Substitutions in an antibody Fv against a Phyllobacteriaceae helix-turn-helix protein

Target sequence: MGEIIEAITAALNSGANVITALRDAYGYSIEDLSTTSGLAVSEVEDLEAGNIDPAKLARLTASLGLPEGLGQPEETGMPARLAS

Starting Fv, with heavy (HC) and light (LC) chains each numbered sequentially: VH: EVKLHQSGAELVNPGASVKISCKAPGYTISYSLIEWVKQRPGHGLEWIGEILPGYGSTNYNEKFKDKATFTADTSSNTAYMQLSSLTSDDSAVYYCAKYIINYWGQGTTVTVSS VL: DIELTQSPSSMYASLGERVTITCKASQDVPPLINWFQQKPGKSPKTLIYHAKILQDGVPSRFSGSGSGQDYSLIISSLEFEDMGIYYCLQIYTDYSTFGGGTKLELK

This is the structural model for those sequences.
């Protein structure tokens, strides 16, 4: 659990796409993420292509039990993301 | 435990609008996906849609796209749903809930006078 | 859109009885099915999320099962406080659908 979150965070800090980081950490295919998140395959592909829809990413991360805000784009005026 | 707190009951005239609030005291809702649900007697539960407050990202059930409007004020940790052009079919209890719809507000009763 | 058909729409059961409520999706869905209990005058309470995971604070007599199109909520031994209406919810893409509900009454 904590090791997976640390791996994802490290990958994000190195500039990796959030979907790529999640797939690498879990050993998941795009289809596996689609199944576990309830997003369509095309929606997961869009997120991995860098077209981050914050609500779709929030559905995906919540479905995996990951911290709120993980991988979300930074916006002016937003609170800091959840610490590990 | 953190709970969602909704605004009080509304009695409104047909054709008016109403704005229901959903507040999360004690934590920041900016990254929390907030769901809205309608319940009329005899009709069960209907999903209206959702908002991610920090980004203003919304998804609406097509049935409610011209009826409901979601907004949020992250500085007050409050999400809002406005219902417009009210008719008797809009008389219902409305709930907010946190995604995966596992924490519910207490509900807000809206009564549209005939 | 995906429809959920709950069965039965209402039922009577005795204390101590095993109760099964079903929820059938119109197509295969991910096992992102949630179950809720609603008592008169109260907001719904989450019982089960992701088809099988018991929400914290929910009695262990509640369980969930299923995959694909067919999902069930099971109460192993009915208690008086279990009366109410039970709903399933599915989540697929950025859309959610509730089942029609099952009213559970004591015999």
């Amino acid at each position: 659990m904590g090791e997976i979150i640390e791996a994802i965070t490290a990958a994000l800090n190195s500039g990796a796409n959030v979907i790529t980081a999640l797939r690498d950490a879990y050993g998941y295919s795009i289809e596996d993420l689609s199944t576990t998140s309830g997003l369509a395959v095309s929606e997961v592909e869009d997120l991995e292509a860098g077209n981050i829809d914050p609500a779709k990413l929030a559905r995906l991360t919540a479905s995996l039990g990951l911290p709120e805000g993980l991988g979300q784009p930074e916006e002016t005026g937003m609170p800091a993301r959840l610490a590990s | 435990e953190v709970k969602l707190h909704q605004s009080g009951a509304e009695l409104v005239n047909p054709g008016a609008s109403v704005k229901i609030s959903c507040k999360a005291p004690g934590y920041t809702i900016s990254y929390s996906l907030i769901e809205w649900v309608k319940q009329r007697p005899g009709h069960g539960l209907e999903w209206i849609g959702e908002i991610l407050p920090g980004y203003g990202s919304t998804n609406y059930n097509e049935k409610f796209k011209d009826k409901a409007t979601f907004t949020a004020d992250t500085s007050s940790n409050t999400a809002y749903m406005q219902l417009s052009s009210l008719t008797s079919d809009d008389s219902a209890v409305y709930y907010c809930a946190k995604y995966i719809i596992n924490y519910w507000g207490q509900g807000t009763t809206v009564t549209v006078s005939s | 859109d995906i429809e959920l058909t709950q069965s039965p729409s209402s039922m009577y059961a005795s204390l101590g009885e095993r109760v099964t409520i079903t929820c059938k999706a119109s197509q295969d869905v991910p096992p992102l099915i949630n179950w809720f209990q609603q008592k008169p005058g109260k907001s719904p309470k989450t019982l089960i999320y992701h088809a099988k995971i018991l929400q914290d604070g929910v009695p262990s007599r509640f369980s969930g099962s299923g995959s694909g199109q067919d999902y069930s909520l099971i109460i192993s031994s009915l208690e008086f406080e279990d009366m109410g209406i039970y709903y399933c919810l599915q989540i697929y893409t950025d859309y959610s659908t509730f089942g029609g509900g099952t009213k559970l009454e004591l015999k």

Every structure here is predicted, and every binding outcome is computed from those structures rather than measured.

Variant 1. HC p.Ser57Lys and HC p.Ile100Leu alter two lightly engaged residues: Ser57 in CDR-H2 grazes target Pro54 and Ala55, and Ile100 in CDR-H3 grazes target Ala62 and Ser63. The predicted consequence is stronger binding, and both enter the baseline. Lys57 forms a salt bridge with target Asp53 and rests on Ala55, while Leu100 packs against target Arg59, Ala62 and Ser63, although HC Leu33 and LC Ser96 lose Arg59. Charge pairing, closer packing or both may be responsible.

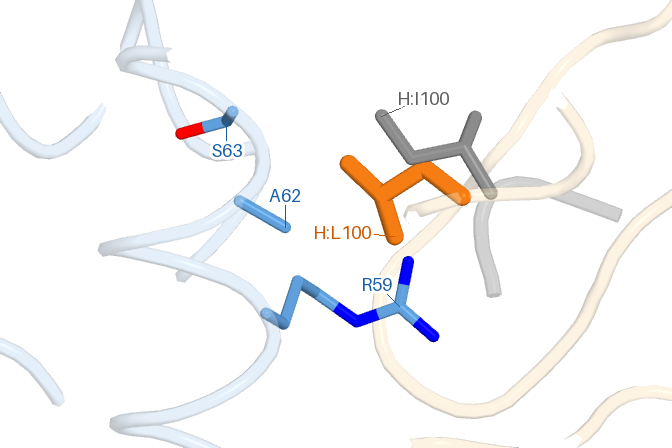
HC p.Ile100Leu near target Arg59, Ala62 and Ser63, with the old side chain gray, the new one orange and target residues blue. These views use one predicted model apiece and draw its polar contacts as dashes; the discussion ignores those that don't recur across predictions.

Variant 2. LC p.Pro31Ile replaces a CDR-L1 proline lying against target Thr35. Owing to this substitution, the modelled complex weakens, and the baseline stands. The variant cannot be placed reliably on the target, so no contacts explain the result. Proline's ring restricts the backbone and may help shape this loop.

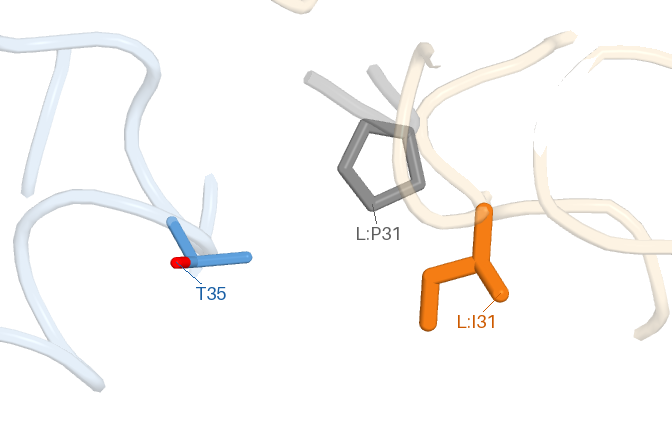
LC p.Pro31Ile near target Thr35.

Variant 3. LC p.Tyr92Arg changes a CDR-L3 residue whose backbone hydrogen-bonds to target Arg59. The predicted change in binding is a large increase, and Arg92 joins the baseline. The backbone bond persists and HC Leu33 regains Arg59, while LC Thr93 loses its own backbone bond to Arg59 and packs on target Leu39. The arginine finds no new partner, so the benefit may be indirect.

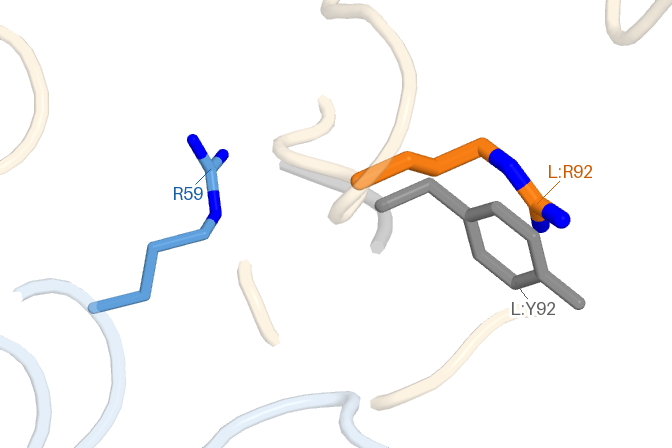
LC p.Tyr92Arg near target Arg59.

Variant 4. HC p.Gly54Met adds a side chain where CDR-H2 skims target Glu75 and Met78, and HC p.Leu100Ile reverts the leucine covering target Arg59, Ala62 and Ser63. The computed consequence is much weaker binding, and neither is kept. No dependable pose emerges. The starting design docks with Ile100, which casts suspicion on the methionine, but the two are not separated here.

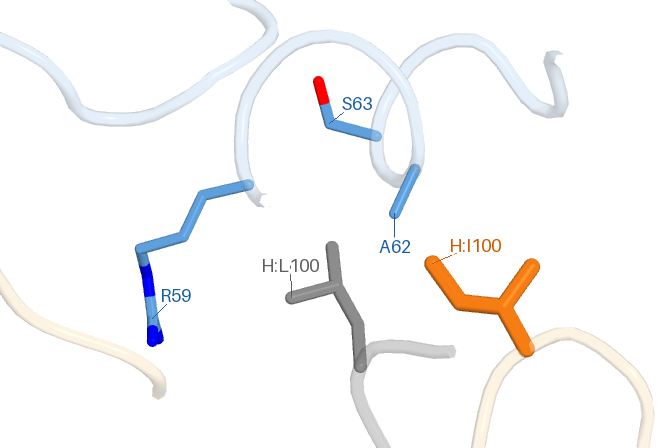
HC p.Leu100Ile near target Arg59, Ala62 and Ser63, with the variant laid onto the earlier design's pose.

Variant 5. LC p.Pro30Lys replaces the CDR-L1 proline now resting on target Gly38. With this substitution the modelled complex weakens, so proline stays. Lys30 hydrogen-bonds to target Ser34 and the Leu39 backbone and packs on Thr35 and Gly38, while LC Thr93 reaches target Lys56. Added contacts need not mean better binding: loop rigidity may be worth more here.

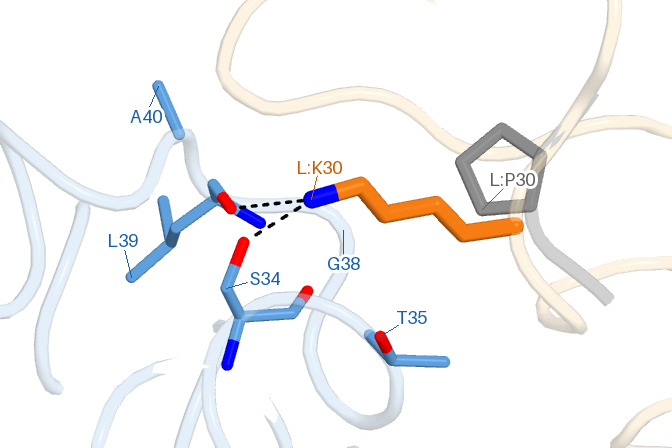
LC p.Pro30Lys near target Ser34, Thr35, Gly38 and Leu39.

Variant 6. HC p.Gly54Ser alters the glycine beside target Glu75 and Met78, and LC p.Ile91Thr a CDR-L3 residue brushing target Arg59. Predicted binding shows a large decrease, and both are dropped. Ser54 only grazes Glu75. Thr91 hydrogen-bonds to Arg59, but HC Glu50 loses its salt bridge to that arginine, and HC Tyr31 leaves target Glu68 and Met78. A neutral hydrogen bond probably cannot repay those losses.

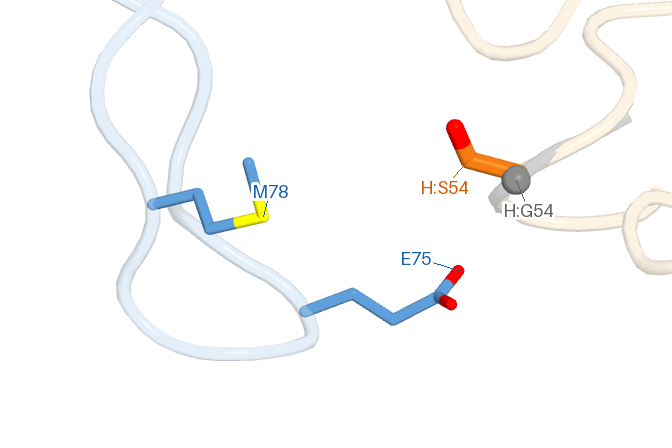
HC p.Gly54Ser near target Glu75 and Met78.

Variant 7. HC p.Leu33Ile changes a CDR-H1 leucine packed on target Arg59, and LC p.Pro30His the proline on target Gly38. The predicted consequence is sharply weakened binding, leaving the baseline unchanged. The model finds no trustworthy pose. Isoleucine's branching near the backbone or the loss of proline could each disturb a loop.

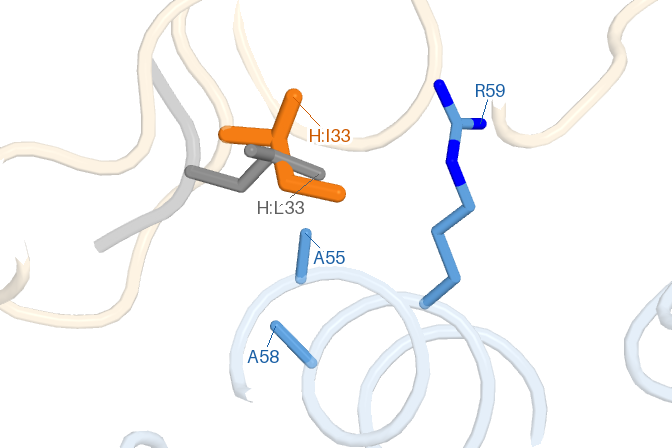
HC p.Leu33Ile near target Ala55, Ala58 and Arg59.

Variant 8. HC p.Ser30Gly trims a CDR-H1 serine in faint contact with target Met78 and Pro79, while HC p.Gly54Arg enlarges the glycine near target Glu75 and Met78. Owing to the pair, the modelled complex weakens, and neither is retained. Gly30 has no lasting contact. Arg54 packs on Met78, but HC Tyr31 and HC Tyr55 both lose it, suggesting that the arginine displaces better partners.

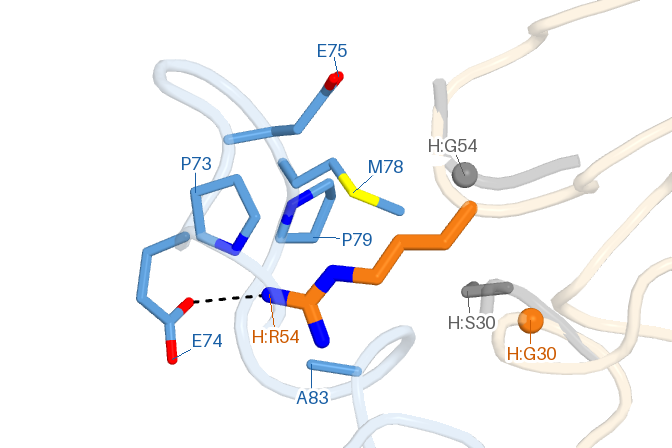
HC p.Gly54Arg and HC p.Ser30Gly near target Glu75, Met78 and Pro79.

Variant 9. LC p.Pro30Asp and LC p.Leu32Trp replace CDR-L1 residues resting on target Gly38 and Ser37, respectively. The computed change in binding is a large decrease, so the baseline holds. Asp30 scarcely reaches target Thr35, whereas Trp32 hydrogen-bonds to its backbone and covers target Thr36, Ser37 and Ser63. CDR-L3 gains backbone bonds, but HC Leu33 and HC Glu50 lose target Arg59. The bulky ring may shift the Fv at the expense of that salt bridge.

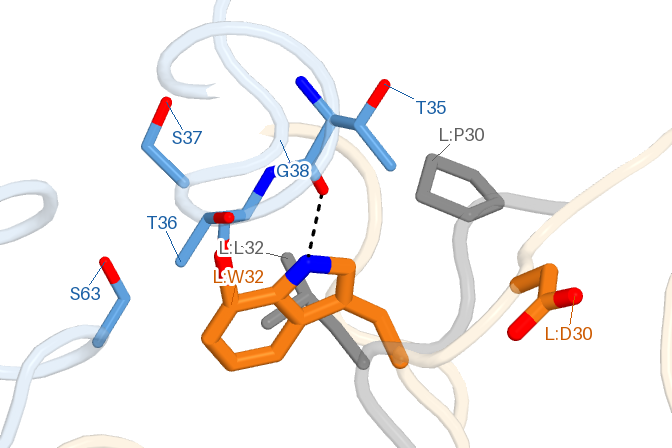
LC p.Leu32Trp and LC p.Pro30Asp near target Thr35, Thr36, Ser37, Gly38 and Ser63.

Variant 10. HC p.Glu35Met removes a CDR-H1 charge that only just contacts target Arg59. The predicted consequence is far weaker binding, and glutamate stays. No reliable pose remains. Despite its slight contact, Glu35 may help create the negative surroundings that suit the arginine, or support the Fv's own structure.

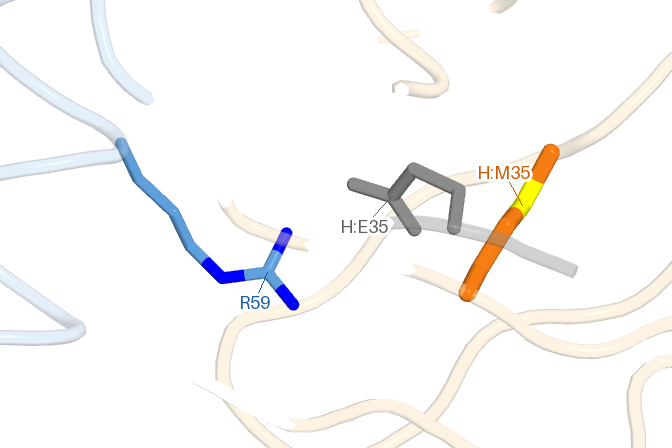
HC p.Glu35Met near target Arg59.

Variant 11. LC p.Leu32Asn replaces the leucine on target Ser37, and LC p.His50Gln a CDR-L2 histidine on target Ser63. With both in place, the modelled complex weakens, and they are discarded. Asn32 merely brushes Ser37, while Gln50 hydrogen-bonds to the Ser63 backbone. That bond seems not to make up for the lost packing.

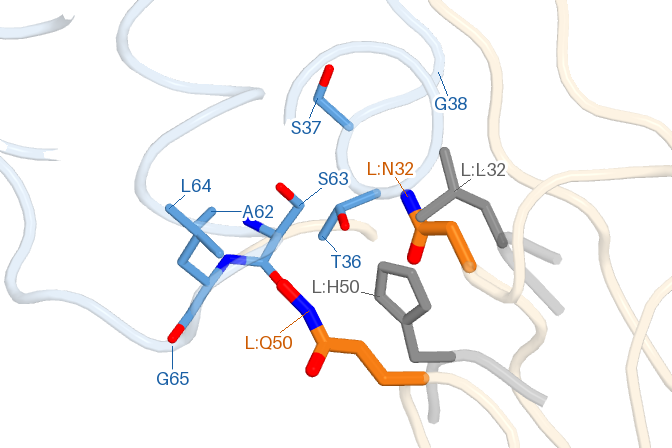
LC p.His50Gln and LC p.Leu32Asn near target Ser37 and Ser63.

Variant 12. HC p.Gly54Asn alone changes the glycine beside target Glu75 and Met78. Predicted binding decreases, so the baseline keeps glycine. Asn54 makes no stable contact, HC Tyr31 and HC Tyr55 lose Met78, and HC Lys57 loses target Ala55. Together with the methionine, serine and arginine variants, this suggests that the loop needs glycine's small size or backbone freedom.

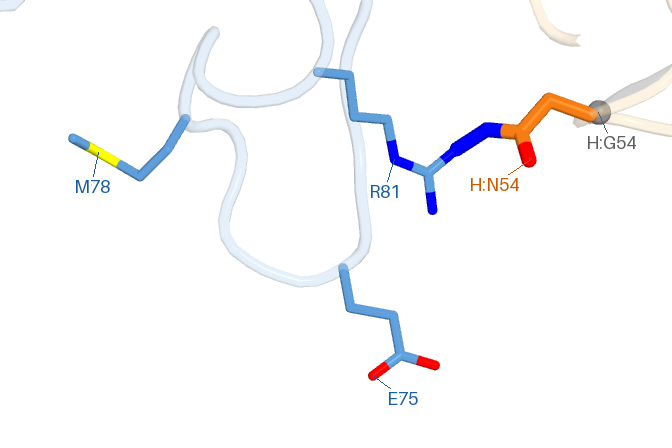
HC p.Gly54Asn near target Glu75, Met78 and Arg81.

Variant 13. HC p.Ser30Ala changes the serine skimming target Met78 and Pro79, and LC p.Ile53Lys a CDR-L2 residue with no steady hold on the target. The computed consequence is strengthened binding, and both pass into the baseline. Ala30 packs on Met78, while Lys53 remains unengaged. A methyl group plausibly suits methionine better than a hydroxyl does, but lysine could also act from a distance on this acidic target.

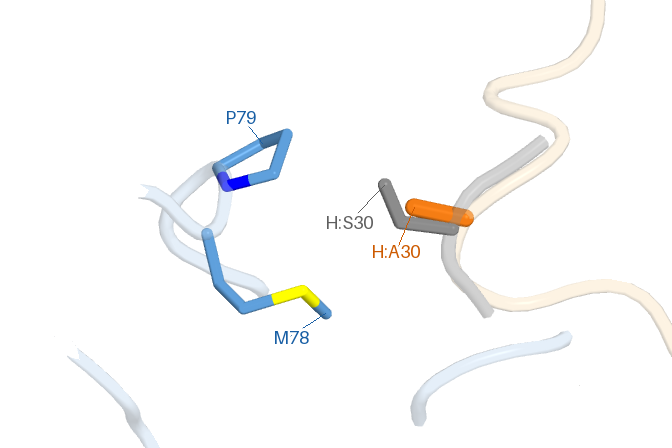
HC p.Ser30Ala near target Met78 and Pro79.

Variant 14. HC p.Tyr99Thr shortens a CDR-H3 tyrosine that packs on target Ala62, Gly65 and Glu68 and hydrogen-bonds to the Gly65 and Leu66 backbone. LC p.Leu32Asn accompanies it, replacing the leucine now on target Ser37 and Ser63. Owing to these substitutions, the modelled complex weakens greatly, and neither is adopted. Thr99 only grazes Glu68, Asn32 bonds to the Ser37 backbone, and LC Thr93 stops packing on target Arg59. Threonine is probably too short to stand in for tyrosine.

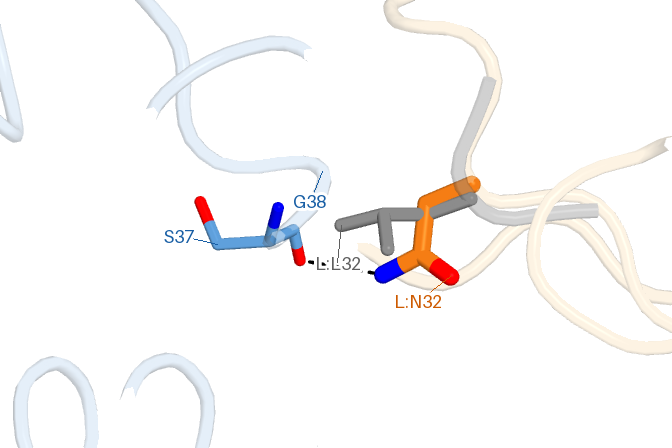
LC p.Leu32Asn near target Ser37 and Gly38, with the old binder laid onto the new pose.

Variant 15. HC p.Tyr31Met replaces a CDR-H1 tyrosine touching target Glu68, Gly69, Gln72, Met78, Pro79 and Arg81, with a hydrogen bond to the Pro79 backbone. LC p.Thr93Ile alters a CDR-L3 residue packed on target Leu39 and Arg59, whose backbone also bonds to Arg59. Predicted binding falls steeply, and the baseline stands. Met31 retains only Gly69, while Ile93 keeps its packing and adds target Lys56 but loses the hydrogen bond. Removing the broad aromatic ring is the likelier cost.

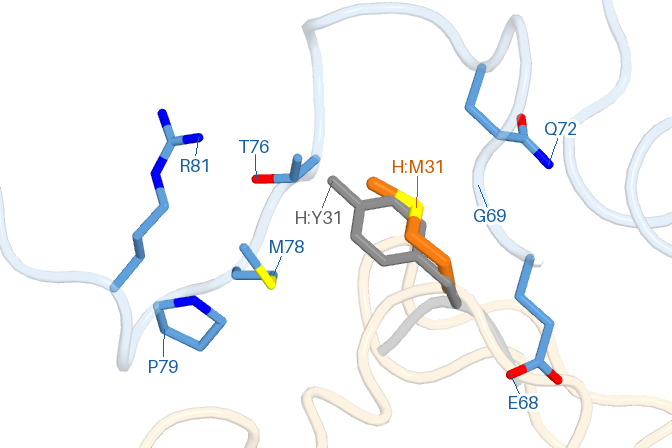
HC p.Tyr31Met near target Glu68, Gly69, Gln72, Met78, Pro79 and Arg81.

Variant 16. LC p.Pro30Lys and LC p.Leu32Asn together replace the proline on target Gly38 and the leucine on target Ser37 and Ser63. The predicted consequence is weakened binding, and both are set aside. The new residues only skim the target between Ser34 and Gly38, and LC Thr93 loses its packing on target Arg59. Flexible, polar side chains appear to seat this loop less snugly.

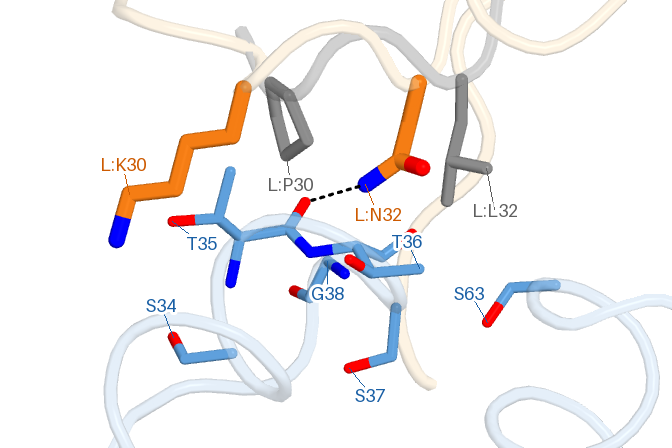
LC p.Leu32Asn and LC p.Pro30Lys near target Ser34 through Gly38 and Ser63.

Variant 17. LC p.Pro31Ile changes the proline now grazing target Thr35, and LC p.Leu32Asn the leucine on target Ser37 and Ser63. As a result, the modelled complex weakens, and the baseline is retained. Ile31 still only grazes Thr35. Asn32 hydrogen-bonds to the backbone of target Thr36 and Ser37, but LC Thr93 again stops packing on target Arg59. Every Asn32 variant does worse, hinting that leucine's packing matters, though none tests it alone.

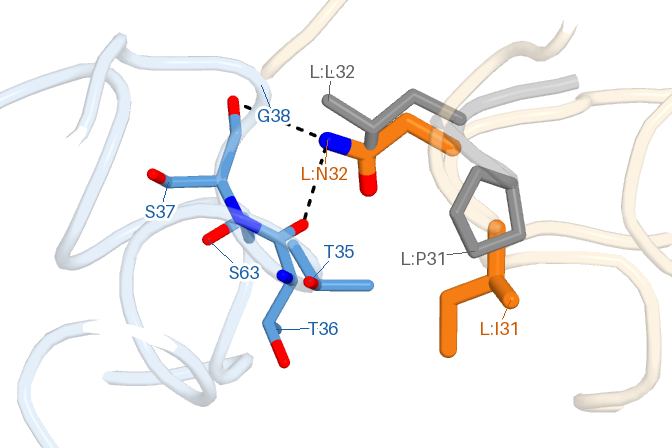
LC p.Leu32Asn and LC p.Pro31Ile near target Thr35 through Gly38 and Ser63.

The best design is variant 13, carrying HC p.Ser30Ala, HC p.Ser57Lys, HC p.Ile100Leu, LC p.Ile53Lys and LC p.Tyr92Arg. It is predicted to bind far better than the start, with moderate confidence in its modelled interface.

Final sequence: VH: EVKLHQSGAELVNPGASVKISCKAPGYTIAYSLIEWVKQRPGHGLEWIGEILPGYGKTNYNEKFKDKATFTADTSSNTAYMQLSSLTSDDSAVYYCAKYLINYWGQGTTVTVSS VL: DIELTQSPSSMYASLGERVTITCKASQDVPPLINWFQQKPGKSPKTLIYHAKKLQDGVPSRFSGSGSGQDYSLIISSLEFEDMGIYYCLQIRTDYSTFGGGTKLELK

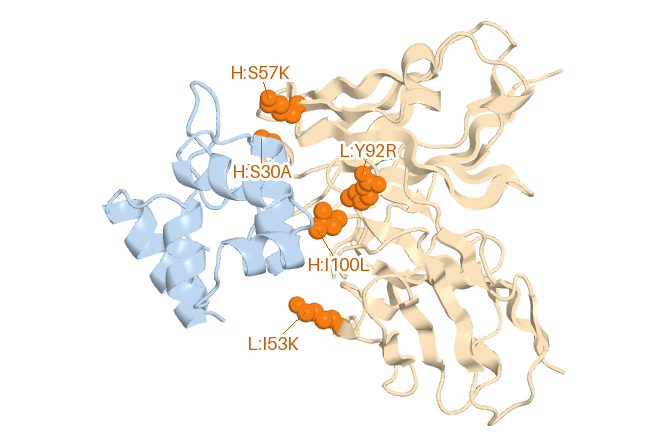
The whole final complex, with the target pale blue, the binder pale orange and side chains that differ from the start as orange spheres.

The predictions favor an acidic partner for target Arg59, supplied by HC Glu50 with HC Glu35 nearby, and packing from HC Leu100 and LC Thr93. Target Glu68 takes a salt bridge from HC Lys98 and a hydrogen bond from HC Ser32. The target stretch from Ala62 to Arg81 suits tyrosines at HC 31, 55 and 99, which combine broad packing with hydrogen bonds to its backbone.

Around target Met78, the models prefer small residues: alanine at HC 30 and glycine at HC 54. Near target Thr35 to Gly38, they prefer prolines at LC 30 and 31 and leucine at LC 32. Arginine at LC 92 is the one gain traced to a single substitution, although its contacts do not explain why. The lysines at HC 57 and LC 53 come with improved variants but are never tested alone, and Lys57 ends up on target Pro54 without its earlier salt bridge.

The predictions argue against adding a side chain at HC 54, shrinking the interface tyrosines, replacing the CDR-L1 prolines, or gaining peripheral hydrogen bonds at the cost of the contacts around target Arg59 and Met78.